# Fitting a nanobody to a DUF4440 protein

How does a binder grip a surface that offers so many small side chains? On this DUF4440 domain-containing protein from Asteroidea, the site combines an alanine-bearing helix, a strand with serine and threonine, and a loop of proline, aspartate and glycine. A nanobody must cover the nonpolar patches while satisfying the hydroxyls and exposed backbone between them. All structures and binding effects here come from computation, not measurement.

The target sequence is: MSELRQAIDKQNAEFEKHFAANDMEALKKLYTDDCRLMPHGKDTQIGSQSIPEIFGEVIKAGGTSLSLVADEVGPLGPVGTGDMVFERGHYKFSKPDGSAFAVGKHVVIWKKTSEGYKLYIDIFNDN

The starting nanobody is: EVQLVESGGGVVQPGGSLRLSCVASRITVEDSYMAWYRQTPGNQRDWLATILSVDRTYYADSVKGRFTVSRDNAKNTVYLQMNSLRPEDTALYYCRDLKRDYWGQGTLVTVSS

A model of the two together, with the target as the first chain:
């Protein structure tokens, strides 16, 4: 497992944890302030201010837990810079009883910051 | 491979209590979503309770107020405290790791006078 893959897996685990806690402010901080969120069925949201609403509504609707799996991770741009990283992956939102709420796939462009990798572009859609 | 081992089942009179345990190996219960189910012969497994990787819990209406799910991270164990037991609680009880979809073998609870 590459160092990039391990770094992205760590951040996805933090995402799962904050979502399960319904800690939308912690979730928002995993994104860059100027992020582009591209959720299923909505126009692109510019900036991280929409994060609490988008993911909070999933919990309100019954999708109370989330599994994120990175399928492919790699650098964007010159090898060794690590400023941008792509991730292709898939997700499952689940109800409390373990049944599926929504299942889908995503592409994320991660940006390296002084605090580690944060989500910069996040497009996802249900299957 | 993930292994989940339930214990604590037995025979108890109506109104009694039992605490079931689910000891996990190859996973950390703190980092997973753990749930309890029960099954009577010829029927589907019924969901009872879930505890998330944080301390958020959810219960089926049929057991809310009588059953409590909890976790001891140091022992890598999930518990189901069952109070005010009724004959209809007689079943084989399973724990499940919801992230990886692994089940234990079950522990039998019989509620009868």
């Amino acid at each position: 497992m590459s160092e990039l893959r391990q770094a992205i897996d760590k951040q996805n685990a933090e995402f799962e944890k904050h979502f399960a806690a319904n800690d939308m402010e912690a979730l928002k901080k995993l994104y860059t302030d100027d992020c582009r969120l591209m959720p299923h069925g909505k126009d692109t949201q510019i900036g991280s201010q929409s994060i609490p609403e988008i993911f909070g509504e999933v919990i309100k609707a019954g999708g109370t837990s989330l599994s994120l799996v990175a399928d492919e991770v790699g650098p964007l741009g010159p090898v060794g810079t690590g400023d941008m990283v792509f991730e292709r992956g898939h997700y499952k939102f689940s109800k409390p009883d373990g049944s599926a709420f929504a299942v889908g796939k995503h592409v994320v462009i991660w940006k390296k910051t002084s605090e580690g990798y944060k989500l910069y572009i996040d497009i996802f859609n249900d299957n | 491979e993930v292994q989940l081992v339930e214990s604590g089942g037995g025979v108890v009179q109506p109104g009694g209590s039992l605490r079931l345990s689910c000891v996990a190996s190859r996973i950390t219960v703190e980092d997973s979503y753990m749930a309890w189910y029960r099954q009577t012969p010829g029927n589907q497994r019924d969901w009872l309770a879930t505890i998330l990787s944080v301390d958020r819990t959810y219960y089926a209406d049929s057991v809310k107020g009588r059953f409590t799910v909890s976790r001891d991270n140091a022992k890598n164990t999930v518990y189901l405290q069952m109070n005010s037991l009724r004959p209809e609680d007689t079943a084989l009880y399973y724990c499940r790791d919801l992230k990886r979809d692994y089940w234990g073998q079950g522990t039998l609870v019989t509620v009868s006078s």

Numbering is sequential along each chain and follows no antibody scheme. Every change is in the nanobody, and each variant is compared with the parent sequence, the best design up to that point.

## The strand and the helix

How would you rate p.Asp31Gly, p.Tyr33Glu and p.Leu52Asn together: helpful, harmful or neutral? In CDR1, Asp31 has no steady contact, while Tyr33 packs on target Ser65 and Leu66 and hydrogen-bonds to the latter's backbone. In CDR2, Leu52 rests on target Ala20 and Ser65.

The set is predicted to help, and it becomes the parent sequence. Glu33 hydrogen-bonds to target Ser65 and Asn52 to the backbone of target Ala20, while Gly31 has no steady partner. Polar groups may suit this partly polar surface, though no single change can be credited.

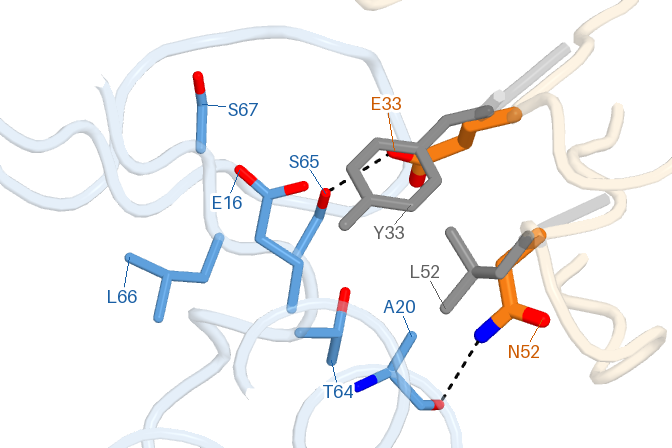
Close-up of p.Tyr33Glu and p.Leu52Asn near target Ala20, Ser65 and Leu66, with old side chains gray, new ones orange and target residues blue. In every panel, a dashed line is a polar contact in that particular model; the text follows the consensus of the predictions, so the two can differ.

If we introduce p.Asn52Leu, p.Ser53Asn and p.Lys99Tyr, should we expect improvement? Asn52 bonds to the backbone of target Ala20, which Ser53 only grazes. Lys99 in CDR3, initially salt-bridged to target Glu16, now just brushes Glu16 and Ser65.

No, expect a large decline, with no reliable pose. Leucine cannot make asparagine's side-chain hydrogen bond, but the starting design docks with Leu52, so that loss is probably not the whole explanation.

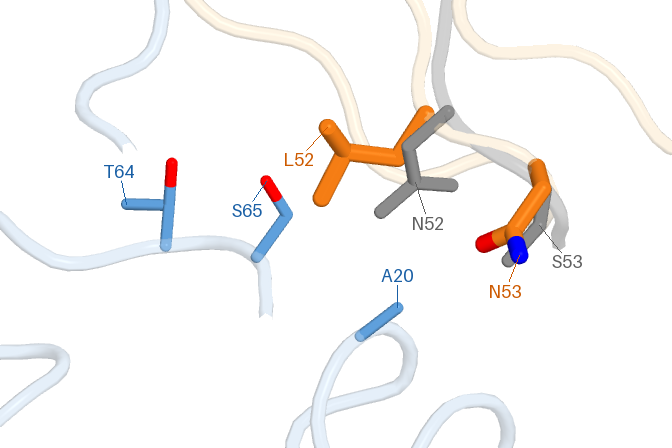
Close-up of p.Asn52Leu and p.Ser53Asn near target Ala20, Thr64 and Ser65.

Does p.Val54Trp strengthen or weaken the complex? Val54 in CDR2 lies against target Ala20 and Ala21.

It is predicted to weaken it greatly, and no convincing arrangement emerges. The fused rings of tryptophan may be hard to seat against this helix.

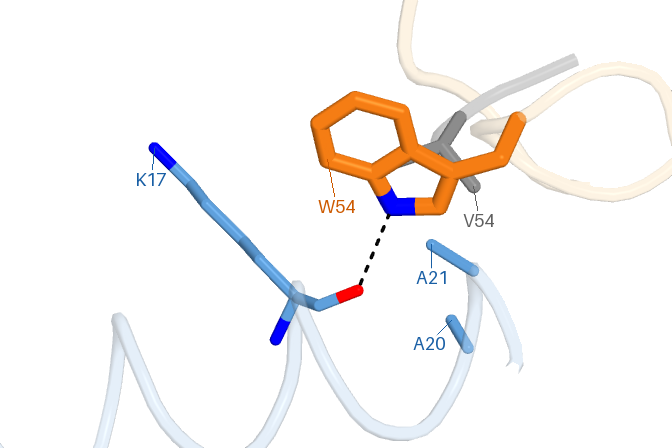
Close-up of p.Val54Trp beside target Lys17, Ala20 and Ala21.

## CDR2 between the loop and the helix

What is the likely effect of p.Thr50Leu, p.Tyr58Phe and p.Lys99Arg? In CDR2, Thr50 hydrogen-bonds to the backbone of target Pro96, and Tyr58 covers target Thr64 and Pro96. Lys99 makes only glancing contact.

A loss in binding is predicted. Phe58 keeps both partners, and Arg99 gains a salt bridge to target Glu16 and a hydrogen bond to target Ser67. Leu50, however, merely packs on the proline. The missing backbone bond may outweigh those gains, although it is not tested separately here.

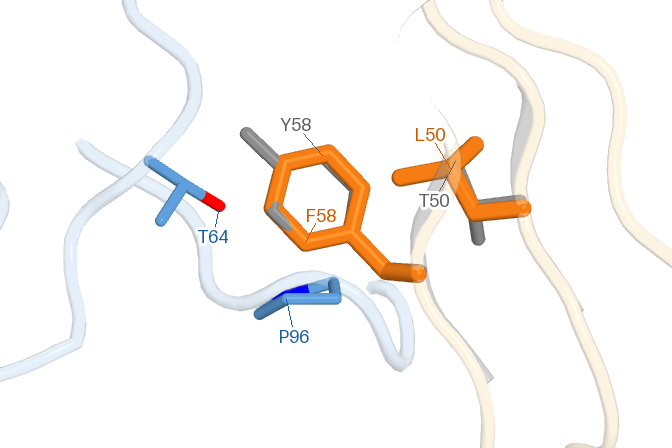
Close-up of p.Tyr58Phe and p.Thr50Leu against target Thr64 and Pro96.

Does a variant with p.Ser53Asn, p.Val54Tyr and p.Arg56Val retain, exceed or fall short of the parent's binding? Ser53 skims target Ala20, Val54 contacts target Ala20 and Ala21, and Arg56 leans on that same Ala21.

It retains about the same predicted binding, and the parent stays. Asn53 remains peripheral, Val56 still meets target Ala21, and Tyr54 covers both alanines plus target Lys17. A single ring can apparently fit at 54, at least with these neighbours, but the added contact brings no net gain.

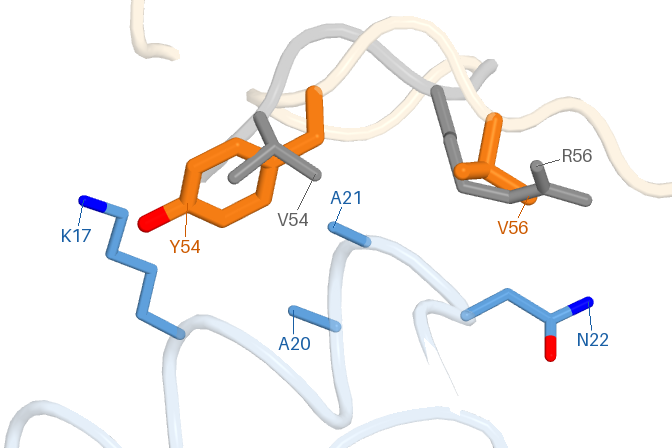
Close-up of p.Val54Tyr and p.Arg56Val along target Lys17, Ala20, Ala21 and Asn22.

Is p.Asn52Trp helpful, harmful or neutral? Asn52 supplies a hydrogen bond to the backbone of target Ala20.

It is predicted to be very harmful, leaving no dependable pose. A space that accepts asparagine, and leucine in the starting design, is probably too tight for an indole.

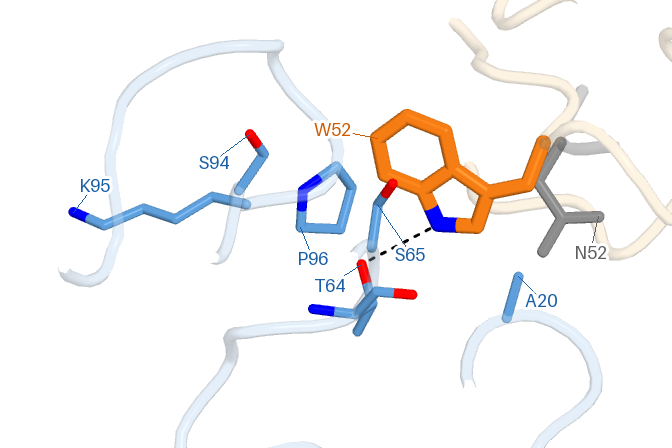
Close-up of p.Asn52Trp among target Ala20, Thr64, Ser65 and Pro96.

Should we expect p.Val54Phe, p.Tyr58Glu and p.Leu98Phe to improve the binder? Val54 sits on the two target alanines, Tyr58 on target Thr64 and Pro96, and Leu98 of CDR3 on target Gly98.

No, expect a steep decline, without a trustworthy docked structure. Replacing the ring over the proline with a carboxylate is a plausible cause, though either new phenylalanine could contribute.

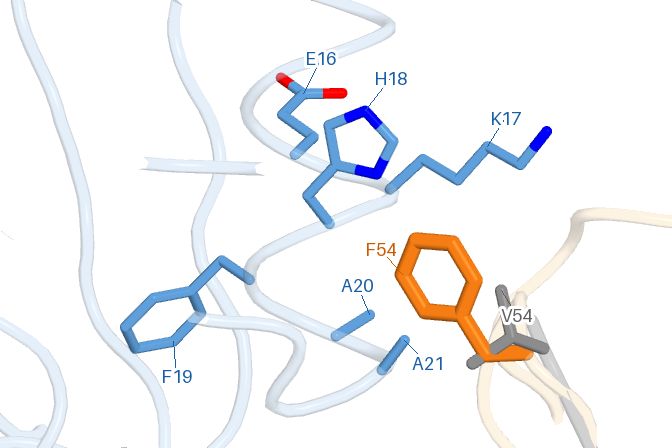
Close-up of p.Val54Phe near target Lys17, Ala20 and Ala21, with the variant laid onto the earlier design's pose.

Does p.Tyr58Trp make the complex stronger or weaker? The tyrosine ring lies across target Thr64 and Pro96.

The modelled complex is stronger, and this variant becomes the parent sequence. Trp58 keeps the same partners, while Val54 loses its packing on target Ala20. Aromatic faces generally pair well with proline, and the indole may fit better than the phenol, though the contacts alone do not explain the gain.

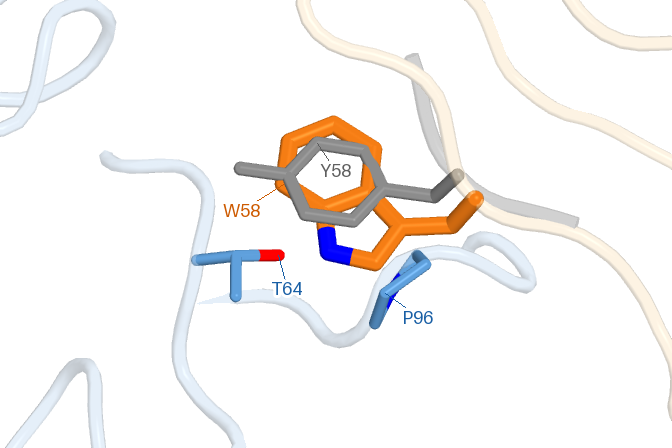
Close-up of p.Tyr58Trp against target Thr64 and Pro96.

## Contacts spanning the CDRs

What is likely to follow from p.Glu33His, p.Val54Phe and p.Trp58Ile? Glu33 bonds to target Ser65, Val54 touches target Ala21, and Trp58 covers target Thr64 and Pro96.

A large loss in binding is predicted, and the pose becomes uncertain. This is the second variant to pair Phe54 with a nonaromatic residue at 58, so those effects cannot be separated. Removing the carboxylate at 33 may add to the cost.

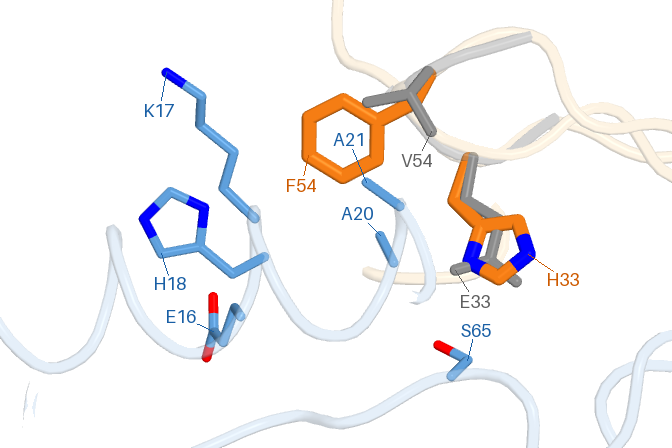
Close-up of p.Val54Phe and p.Glu33His near target Ala20, Ala21 and Ser65, with the variant laid onto the earlier design's pose.

With p.Glu33Asp, p.Ser53Asp and p.Arg56Lys, does binding match, exceed or fall short of the parent's? The original residues respectively bond to target Ser65, graze target Ala20 and pack on target Ala21.

Predicted binding falls far short. All three replacements keep those contacts, so the contacts offer no explanation. The shorter reach of Asp33 or the new charge at 53 might be responsible.

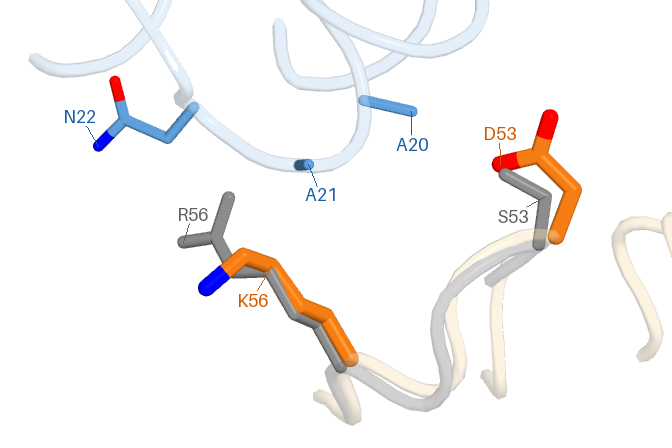
Close-up of p.Arg56Lys and p.Ser53Asp beside target Ala20, Ala21 and Asn22.

Do p.Val29Leu, p.Ser53Thr and p.Trp58Phe help, hurt or leave things level? Val29 in CDR1 has no steady partner, Ser53 brushes target Ala20, and Trp58 rests on target Thr64 and Pro96.

The prediction is roughly level, and the parent is kept. Leu29 and Thr53 stay peripheral, and Phe58 covers the same patch. Elsewhere, Val54 regains target Ala20 and Leu98 packs on target Gly98, but Lys99 loses a bond that it makes in this parent to the backbone of target Leu66. A smaller ring seems workable at 58, perhaps because these shifts balance out.

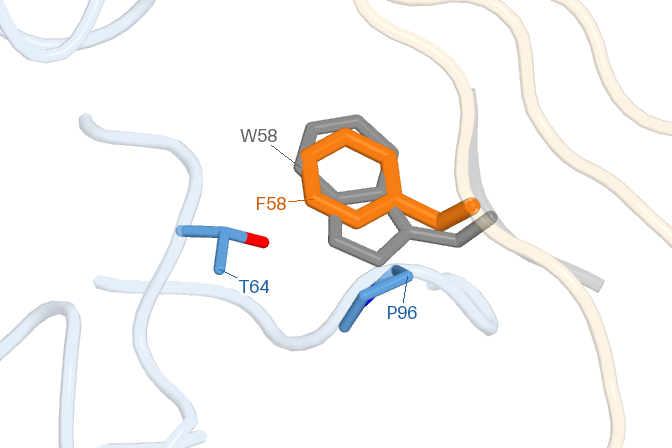
Close-up of p.Trp58Phe against target Thr64 and Pro96.

If we make p.Ser53Gly, p.Arg96Leu and p.Lys99Arg, should the binder improve? Ser53 grazes target Ala20, the nanobody's Arg96 in CDR3 grazes target Asp97 and Gly98, and Lys99 bonds to the backbone of target Leu66.

No, a large decline is expected. Arg99 keeps the backbone bond and Leu98 gains packing on target Gly98, but Gly53 and Leu96 have no steady contact. Such light contacts hardly explain the drop. Glycine may loosen CDR2, or the positive charge near target Asp97 may be missed.

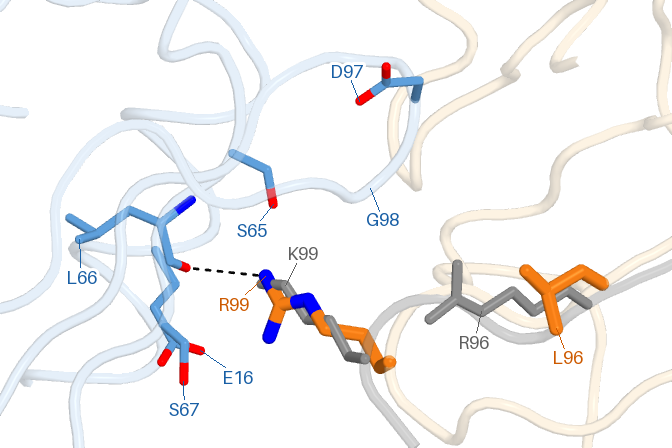
Close-up of p.Lys99Arg and p.Arg96Leu near target Glu16, Leu66, Asp97 and Gly98.

Do p.Ser53Thr, p.Arg56Pro and p.Lys99Ser strengthen or weaken the complex? Ser53 lies at the edge of target Ala20, Arg56 packs on target Ala21, and Lys99 reaches the backbone of target Leu66.

They sharply weaken it in the prediction, which settles on no clear pose. Thr53 is tolerated in an earlier combination, so suspicion falls on proline distorting CDR2 or serine being too short to reach the strand.

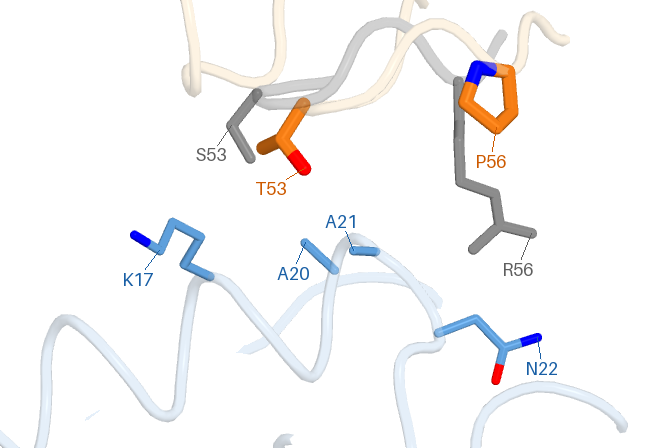
Close-up of p.Arg56Pro and p.Ser53Thr near target Ala20, Ala21 and Asn22.

## The rim and the proline loop

What is the likely effect of p.Val29Leu alone? Val29 makes no lasting contact with the target.

No real change is predicted, so the parent stands. Leu29 also lacks a partner, as one might expect from a conservative swap outside the interface.

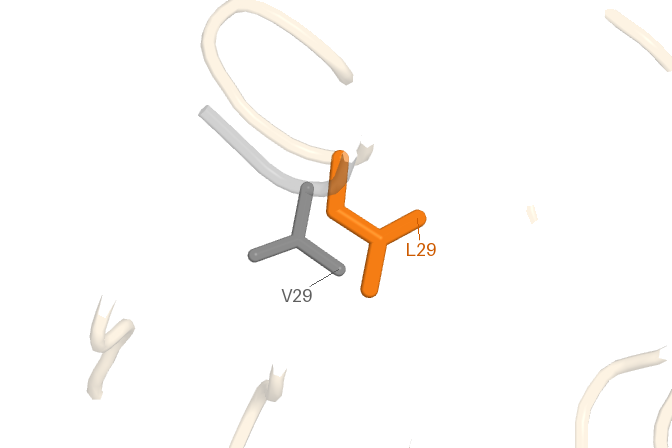
Close-up of p.Val29Leu, with no target residue near enough to be drawn.

Does the combination of p.Thr28Ser, p.Ser32Ala and p.Thr57Leu retain, exceed or fall short of the parent's binding? Thr28 and Ser32 are in CDR1, Thr57 is in CDR2, and none touches the target steadily.

It exceeds the parent in predicted binding and becomes the parent sequence. The replacements make no steady contacts either. An indirect effect is possible, since positions 32 and 57 adjoin the contacting Glu33 and Trp58, but the cause is unresolved.

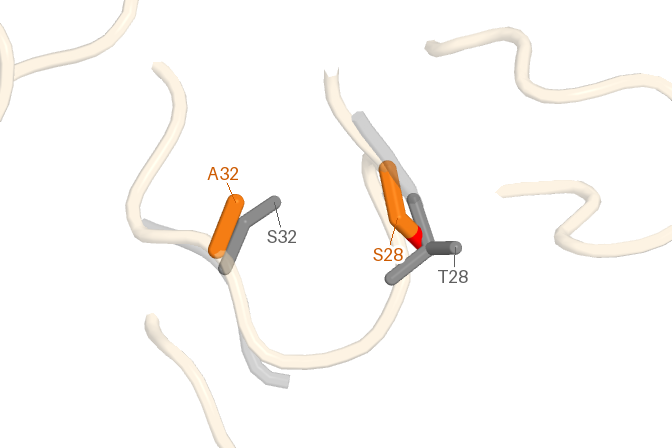
Close-up of p.Thr28Ser and p.Ser32Ala, with no target residue near enough to be drawn.

How would you rate p.Thr50Ile: helpful, harmful or neutral? Thr50 hydrogen-bonds to the backbone of target Pro96.

It is predicted to do serious harm, and no reliable pose is found. Isoleucine keeps threonine's branching but is larger and lacks the hydroxyl. Together with the decline of the Leu50 variant, this suggests that the proline's carbonyl needs a compact hydrogen-bond donor.

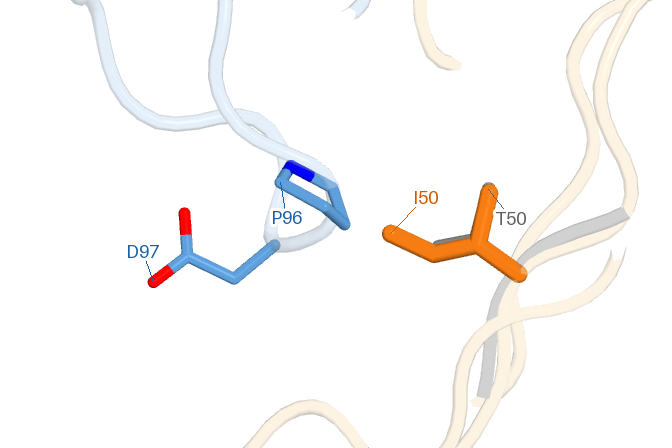
Close-up of p.Thr50Ile near target Pro96 and Asp97, with the variant laid onto the earlier design's pose.

## The whole interface

The best design carries p.Thr28Ser, p.Asp31Gly, p.Ser32Ala, p.Tyr33Glu, p.Leu52Asn, p.Thr57Leu and p.Tyr58Trp. Its predicted binding is far better than the starting nanobody's, and its interface is modelled with confidence.

Its sequence is: EVQLVESGGGVVQPGGSLRLSCVASRISVEGAEMAWYRQTPGNQRDWLATINSVDRLWYADSVKGRFTVSRDNAKNTVYLQMNSLRPEDTALYYCRDLKRDYWGQGTLVTVSS

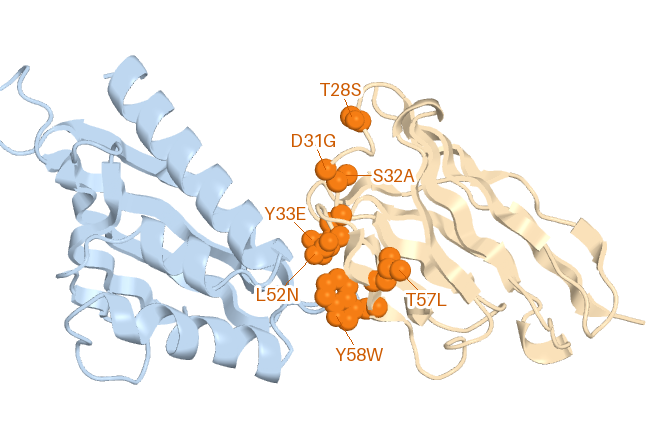
The final complex, with the target pale blue, the nanobody pale orange and side chains that differ from the start as orange spheres.

At the target's loop, the predictions favor backbone hydrogen bonds flanked by aromatic packing. Thr50 and framework Trp47 bond to target Pro96, and framework Tyr37 to target Asp97, although neither framework residue is varied here. An aromatic ring at 58 covers target Thr64 and Pro96, with tryptophan preferred to tyrosine.

Along the strand, they favor long polar side chains, with Glu33 reaching target Ser65 and Lys99 the backbone of target Leu66. At the helix, they favor compact Asn52 bonding to the backbone of target Ala20, while Val54 and Arg56 pack on target Ala21.

The predictions argue against tryptophan at 52 or 54 and larger nonpolar residues at 50. Losing the ring at 58, shortening Glu33 or Lys99, and placing proline at 56 also look risky, though that evidence comes only from combined changes.